Client: The target is the Spo0A C-terminal domain-containing sporulation initiation protein from Bacillota: MKKRKNNKDLFDAIGKENGVTAEEVRREIEKAIMEARNNPDPEKQAEFKKYFGDGIPTPEEFIHTLAKELKKDQ

The starting nanobody is: QVQLQESGGGLVQAGGSLRLSCAASGRTSSLLAMGWFRQAPGKEREFVAAVVAGNVLTYYADSVKGRFTISRDNAKNTVFLQMNSLKPEDTAVYYCAGTDYLGGARNPEKYAYWGKGTQVTVSS

Computed backbone of the complex, before any changes:
Amino acid sequence: MKKRKNNKDLFDAIGKENGVTAEEVRREIEKAIMEARNNPDPEKQAEFKKYFGDGIPTPEEFIHTLAKELKKDQ
Amino acid sequence: QVQLQESGGGLVQAGGSLRLSCAASGRTSSLLAMGWFRQAPGKEREFVAAVVAGNVLTYYADSVKGRFTISRDNAKNTVFLQMNSLKPEDTAVYYCAGTDYLGGARNPEKYAYWGKGTQVTVSS
């Protein structure tokens, strides 16, 4: 499992911005992970596997990976 | 299976503000990202802003960064675009869009669901 230097600060910051606790943010991310993992569309299943392989990422891994994807140049 | 409806567009003077809303209905839990795109006459549709993984990650086009804010209310299945310090260059039809892809939030080809659009006109 990969640990981020400022993981606590990240979830606290997101929670503050959205008026919820860091734990509530973590639970929302867990729901999004499972929605993406369980998407029956083969193309979306392939996308998930491309980013995370056969396992289920932690909330930290999920957000780190997606944040990197959003920063890519066109 | 997902339907999107924009509201809040209109005519505003330069320097003014508008707040766009997009109500989503149907199987909205599958939407991993929602975003706003805009199209001015004679131009290609361009990315404005997106919110990804519920309310967790936000992303903006450079041309609107610092002036526009996207947010999503998952309980009401609504995404908002607060537009401040509006310029005549912001004049366009604004489209709400949704996707269940994880990547490519800036790419309109990754969005399966689109609203009909709402006109924003900024007068000088």
């Amino acid at each position: 499992m990969k640990k981020r230097k400022n993981n606590k600060d990240l979830f606290d910051a997101i929670g503050k911005e959205n008026g919820v606790t860091a734990e509530e943010v973590r639970r929302e991310i867990e729901k999004a992970i499972m929605e993406a993992r369980n998407n029956p569309d083969p193309e979306k299943q392939a996308e998930f596997k491309k980013y995370f392989g056969d396992g289920i990422p932690t909330p930290e891994e999920f957000i780190h990976t997606l944040a990197k994807e959003l920063k890519k140049d066109q | 299976q997902v339907q999107l409806q924009e509201s809040g567009g209109g005519l505003v003077q330069a320097g003014g503000s508008l707040r766009l809303s997009c109500a989503a209905s149907g199987r909205t839990s599958s939407l991993l990202a929602m975003g706003w795109f805009r199209q001015a006459p004679g131009k290609e549709r361009e990315f404005v802003a997106a919110v990804v993984a519920g309310n967790v990650l936000t992303y903006y086009a450079d041309s609107v960064k610092g002036r526009f804010t996207i947010s999503r209310d998952n309980a009401k299945n609504t995404v908002f675009l607060q537009m401040n310090s509006l310029k005549p260059e912001d004049t366009a039809v604004y489209y709400c869009a949704g996707t269940d892809y994880l990547g490519g939030a800036r790419n309109p080809e990754k969005y399966a669901y689109w609203g009909k659009g709402t006109q924003v006109t900024v007068s000088s």

Where does it sit?

Consultant: On a mostly helical surface. Numbering each chain sequentially, binder CDR2 meets target I29, I63, L66, A67 and L70, while CDR3 reaches target N39, E43, K44, E47 and a hydrophobic patch around F48, Y51 and F62. All structures and outcomes here are computational predictions that still await experimental testing.

Client: What does L102->I + G103->P do in the binder's CDR3?

Consultant: It ranks far lower than the start, with no reliable pose. L102 normally fills that hydrophobic patch, and both original backbones hydrogen-bond to target E47. Proline's rigidity or isoleucine's branching could disrupt this arrangement.

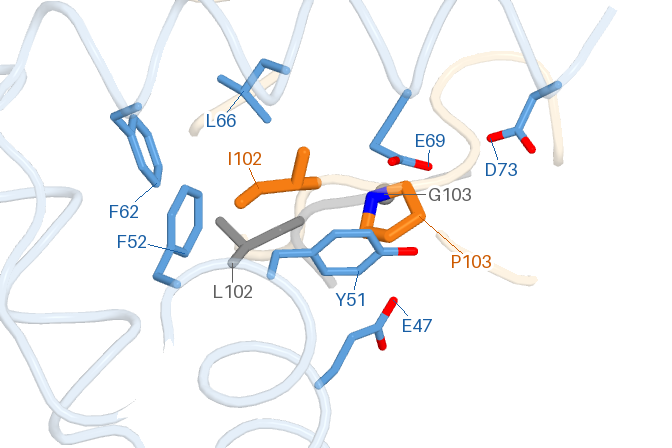
L102->I + G103->P near target E47, Y51 and F62, with old side chains gray, new ones orange and target residues blue. Throughout, dashed lines are the polar contacts of just the one model drawn; the text follows the consensus of the predictions, so the two can differ.

Client: And G54->R + R106->L?

Consultant: This ranks higher and becomes the current lead. In CDR2, arginine replaces a glycine lacking steady contacts and forms salt bridges with target E28 and E35, despite nearby K31. Leucine extends position 106's packing from target Q74 to L70 and D73. Either substitution could be responsible.

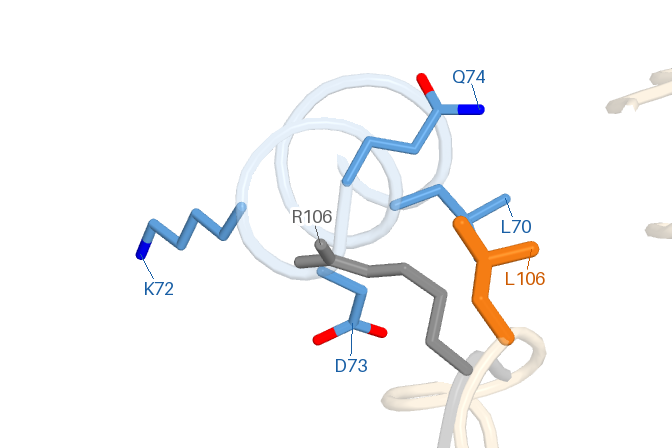
R106->L beside target L70, D73 and Q74.

Client: What about R54->N + A105->H?

Consultant: The ranking is about level, so the current lead stays. Asparagine trades both salt bridges for a hydrogen bond to target E28. Histidine rests against target L70, which alanine only grazes, perhaps compensating.

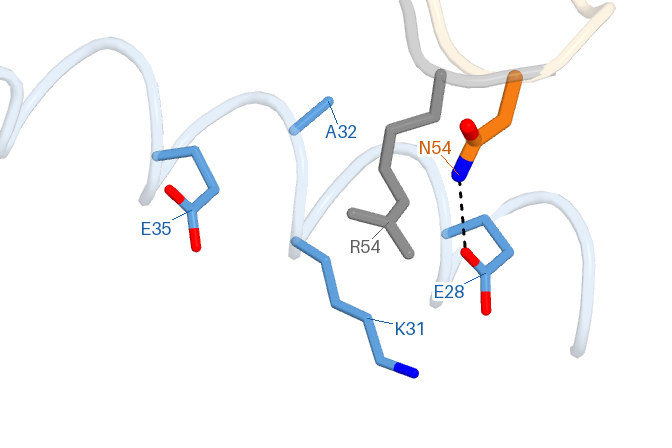
R54->N beside target E28, K31 and E35.

Client: How does A53->Y + G104->P fare?

Consultant: Far lower, without a dependable pose. A53 lies just off target A32, F62, I63 and L66, where tyrosine may not fit. G104's backbone hydrogen-bonds to target D73, a bond proline could disrupt.

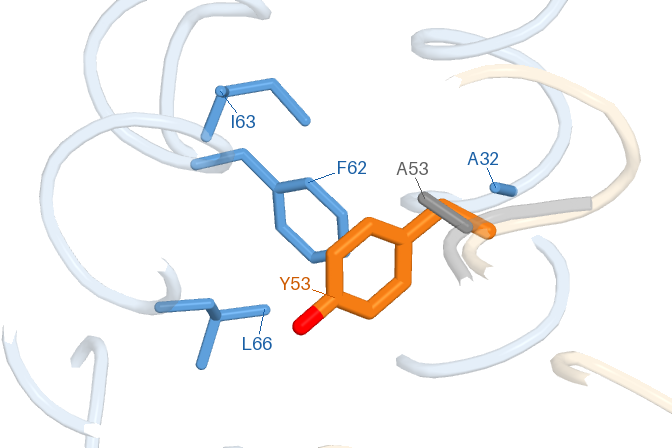
A53->Y near target A32, F62, I63 and L66.

Client: Suppose we make R54->G + L102->F?

Consultant: The design ranks far lower and has no trustworthy pose. Glycine removes the salt bridges, but the start manages with it, so I suspect phenylalanine crowds leucine's place among target F48, Y51 and F62.

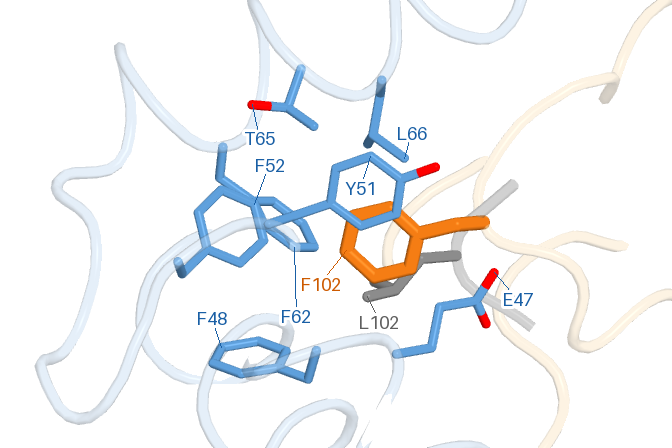
L102->F among target F48, Y51 and F62.

Client: What happens with V52->F + L57->I in CDR2?

Consultant: That ranks lower. Position 52 shifts its packing from target L70 to L66, while 57 keeps target I63. Binder G104 loses its bond to target D73, so the larger ring may displace the loops.

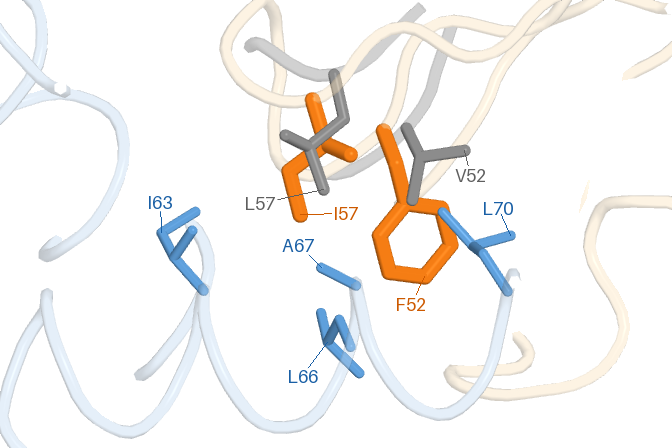
V52->F + L57->I beside target I63, L66 and L70.

Client: And D100->E + Y101->W in CDR3?

Consultant: It ranks higher, and both substitutions carry forward. Glutamate keeps the hydrogen bond to target N39 but loses the K44 salt bridge. Tryptophan gives up tyrosine's hydrogen bond to target E43, yet covers E43, K44 and E47. Its broader ring may help, as may a new bond from binder S29 to target E35.

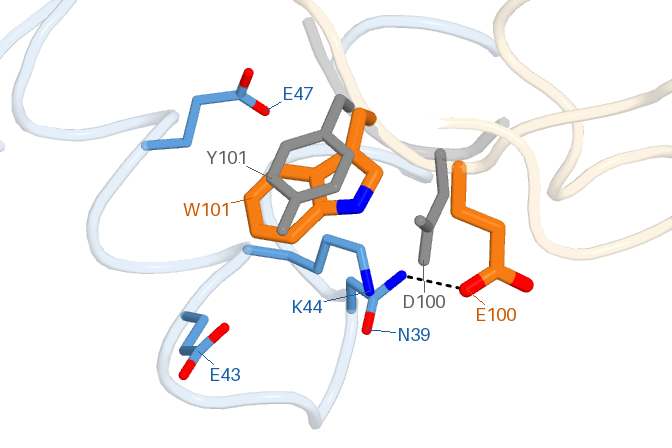
D100->E + Y101->W with target N39, E43, K44 and E47.

Client: Where does L102->F + L106->R land?

Consultant: Far lower than the current lead, with no convincing pose. L106's packing on target D73 and Q74 is at stake, but the start tolerates arginine there. Phenylalanine in the hydrophobic patch is again the likelier cause.

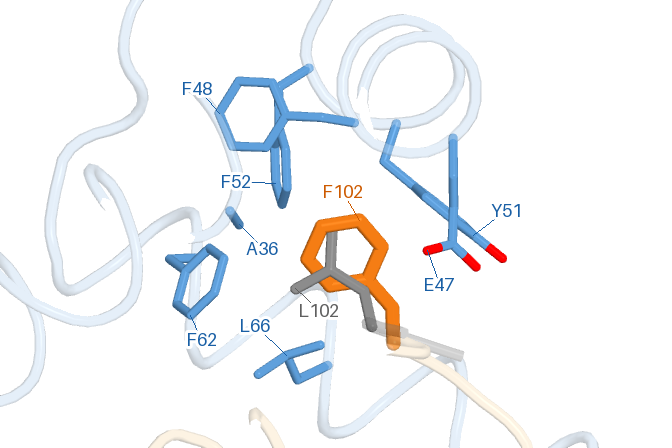
L102->F near target A36, F48, Y51 and F62.

Client: What about R54->G + W101->R?

Consultant: This trial ranks far lower. Arginine at 101 forms salt bridges with target E43 and E47 but sits near positively charged K44, while glycine abandons target E28 and A32. The new charge pairs apparently cannot offset the combined losses.

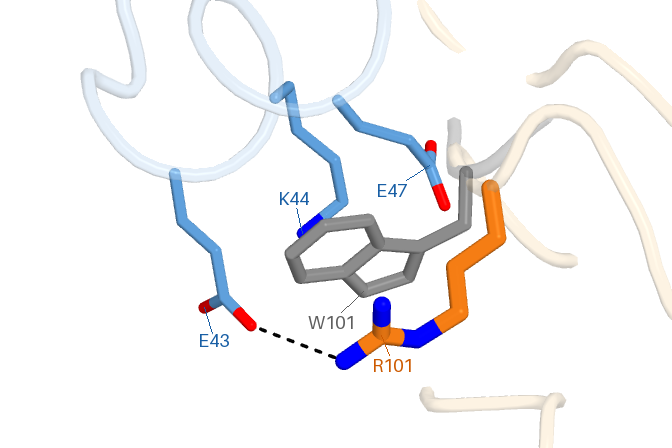
W101->R beside target E43, K44 and E47.

Client: How about N55->F + N107->R?

Consultant: The pair ranks higher and gives the new current lead. Where N55 only brushes target N18 and E28, phenylalanine packs against both, plus hydrophobic I14, V20 and V25. Position 107, previously without a steady partner, gains a salt bridge to target D73. Both plausibly contribute.

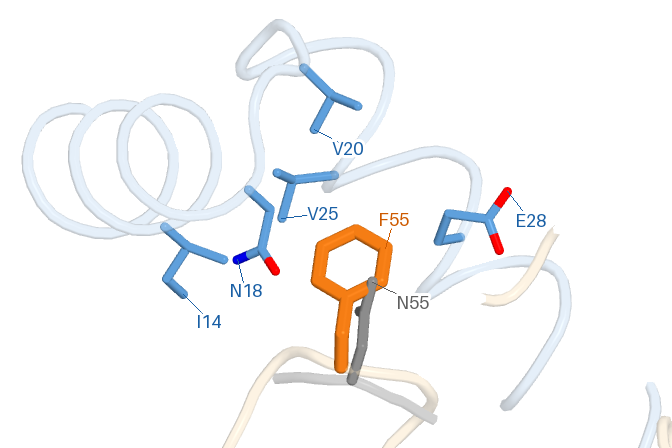
N55->F among target I14, N18, V20 and V25.

Client: And L57->R + L102->S?

Consultant: It ranks far lower, and no credible pose emerges. L57 packs against target I63 and A67, and L102 against the aromatic patch. A charge and a small polar group probably suit these greasy surfaces poorly.

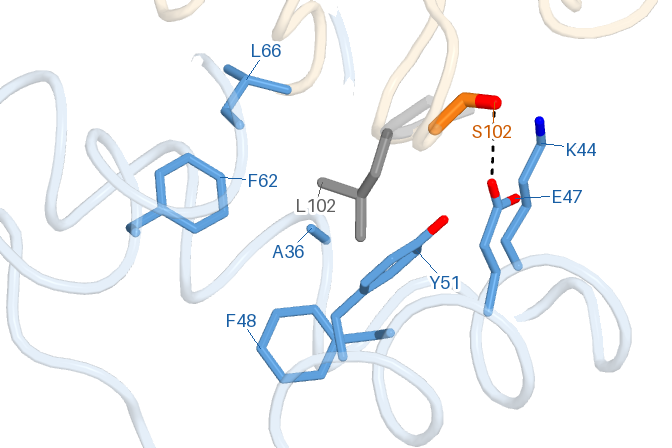
L102->S near target F48, Y51, F62 and L66.

Client: What comes of L32->I + Y59->P + E100->D?

Consultant: A higher ranking, so all three are kept. In CDR1, position 32 moves from target A36 to L66. Proline retains tyrosine's contact with target L70 but drops Q74, and aspartate restores the salt bridge to target K44. Their individual shares are unclear.

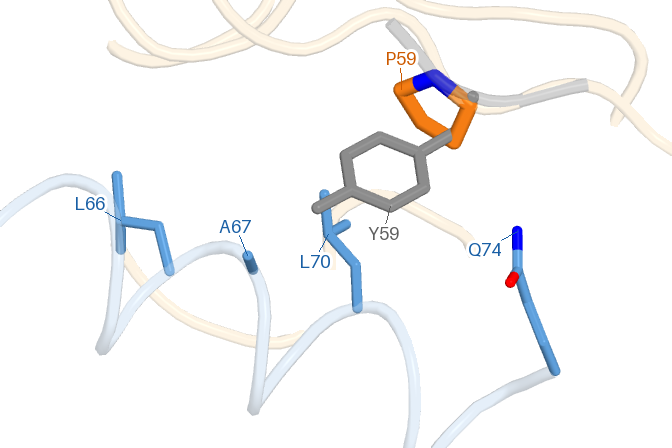
Y59->P near target L70 and Q74.

Client: Now V56->F + W101->Y?

Consultant: This ranks lower. Phenylalanine adds target L10, F11, I14 and V25 to valine's I29 and I63, and tyrosine regains its hydrogen bond to target E43. Although binder L57 loses target I63, the contacts don't clearly explain the drop.

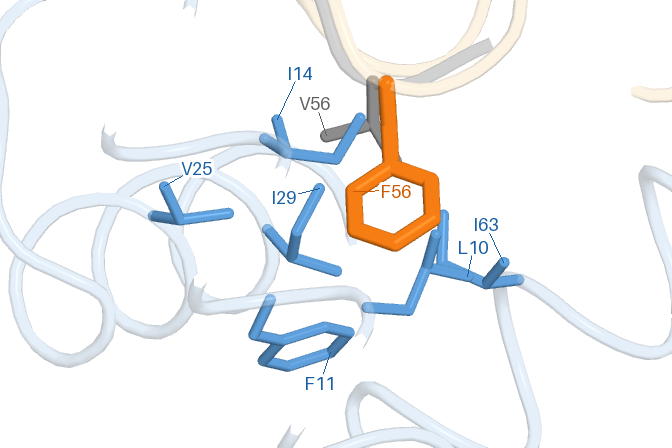
V56->F among target L10, F11, I14, I29 and I63.

Client: What does L102->I + G104->N give?

Consultant: A design that ranks lower. Isoleucine keeps the backbone bond to target E47 but loses F62, suggesting a poorer fit. Asparagine, like glycine, hardly reaches target D73. Since a pose survives here, proline probably matters in the first trial's collapse.

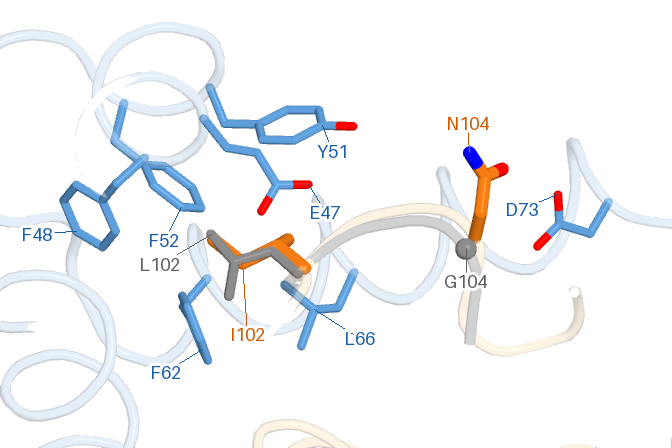
L102->I + G104->N near target E47, F62 and D73.

Client: And L57->I + D100->E?

Consultant: The ranking barely moves, and neither is kept. Isoleucine matches leucine's contacts with target I63, L66, A67 and L70. Glutamate holds target N39 without the K44 salt bridge, which therefore seems dispensable.

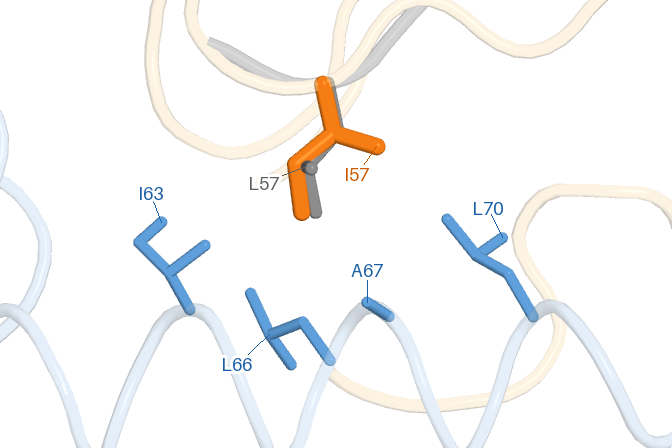
L57->I against target I63, L66, A67 and L70.

Client: How does S30->D + L106->H compare?

Consultant: It ranks lower. Position 30 stays peripheral, skimming target N39 instead of E35. Histidine touches target L70 but gives up leucine's packing on D73 and Q74, which may account for the decline.

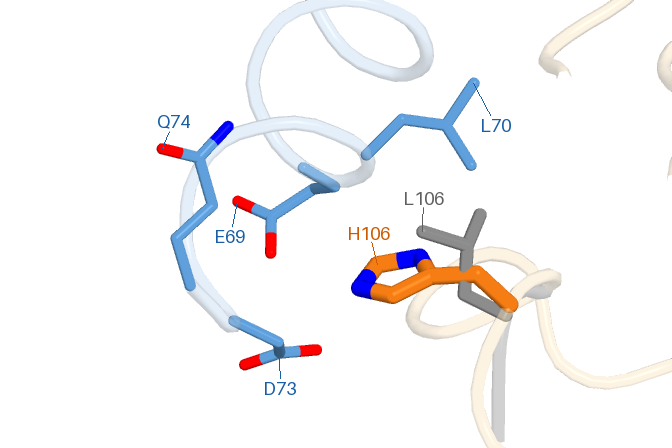
L106->H near target L70, D73 and Q74.

Client: What about S29->R + R54->K?

Consultant: That ranks about the same, leaving the current lead in place. Position 29 loses its hydrogen bond to target E35, while lysine moves position 54's salt bridge from target E28 to E35, possibly balancing the loss.

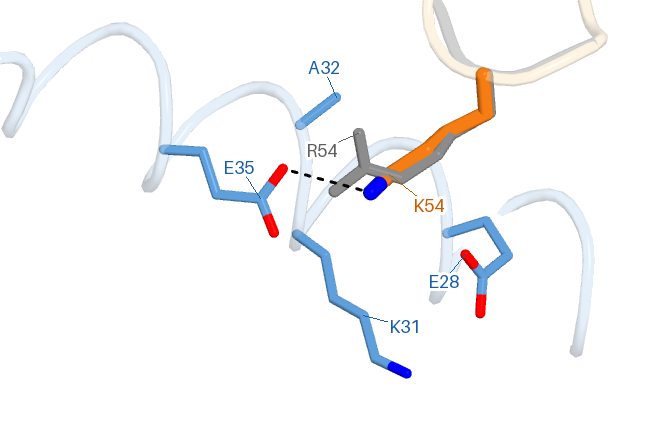
R54->K near target E28, A32 and E35.

Client: And W101->K + L102->Y?

Consultant: The result ranks far lower. Lysine scarcely reaches target K44 and E47, forfeiting tryptophan's packing, and tyrosine contacts target F52 instead of F62. Binder D100 and G103 lose their hydrogen bonds to target N39 and E47, respectively, suggesting CDR3 is unseated.

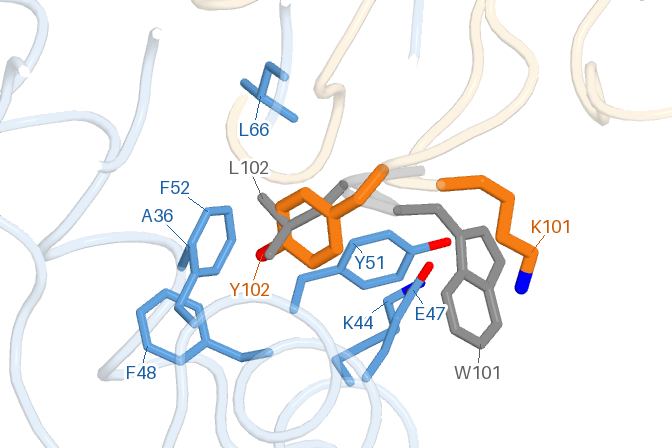
W101->K + L102->Y near target K44, E47, F48 and F52.

Client: Which design is best overall?

Consultant: The one carrying L32->I + G54->R + N55->F + Y59->P + Y101->W + R106->L + N107->R. It ranks far higher than the start, with a confidently predicted interface.

Its sequence is: QVQLQESGGGLVQAGGSLRLSCAASGRTSSLIAMGWFRQAPGKEREFVAAVVARFVLTPYADSVKGRFTISRDNAKNTVFLQMNSLKPEDTAVYYCAGTDWLGGALRPEKYAYWGKGTQVTVSS

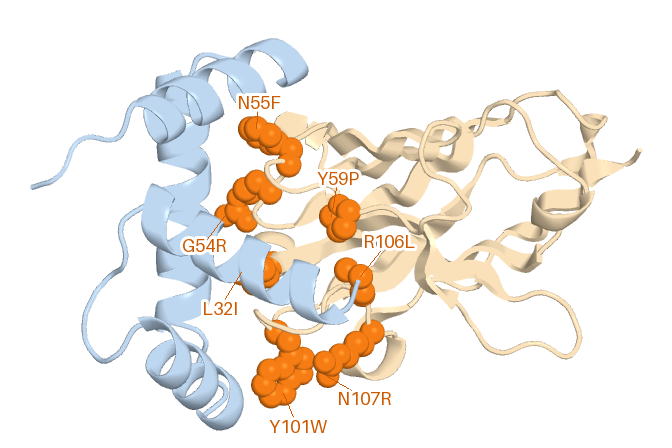
The whole final complex, with the target pale blue, the binder pale orange and side chains differing from the start as orange spheres.

Client: So what does this target want from a binder?

Consultant: The predictions favor leucine at binder 102, against target F48, Y51, F62 and L66, with G103 beside it and both backbones bonded to target E47. They favor an aromatic at 101, tryptophan in the best design, and either acidic residue at 100 for target N39.

In CDR2, they favor phenylalanine at 55 for target I14, V20 and V25, valines at 52 and 56, and leucine or isoleucine at 57 along target I63 to L70. At the edges, they favor a positive residue at 54 near target E28 and E35, with binder L106 and R107 at target D73.

Avoid replacing L102, positive charges at 57 or 101, prolines at 103 or 104, and aromatics at 52, 53 or 56. These substitutions all come paired with others, so each preference is an inference.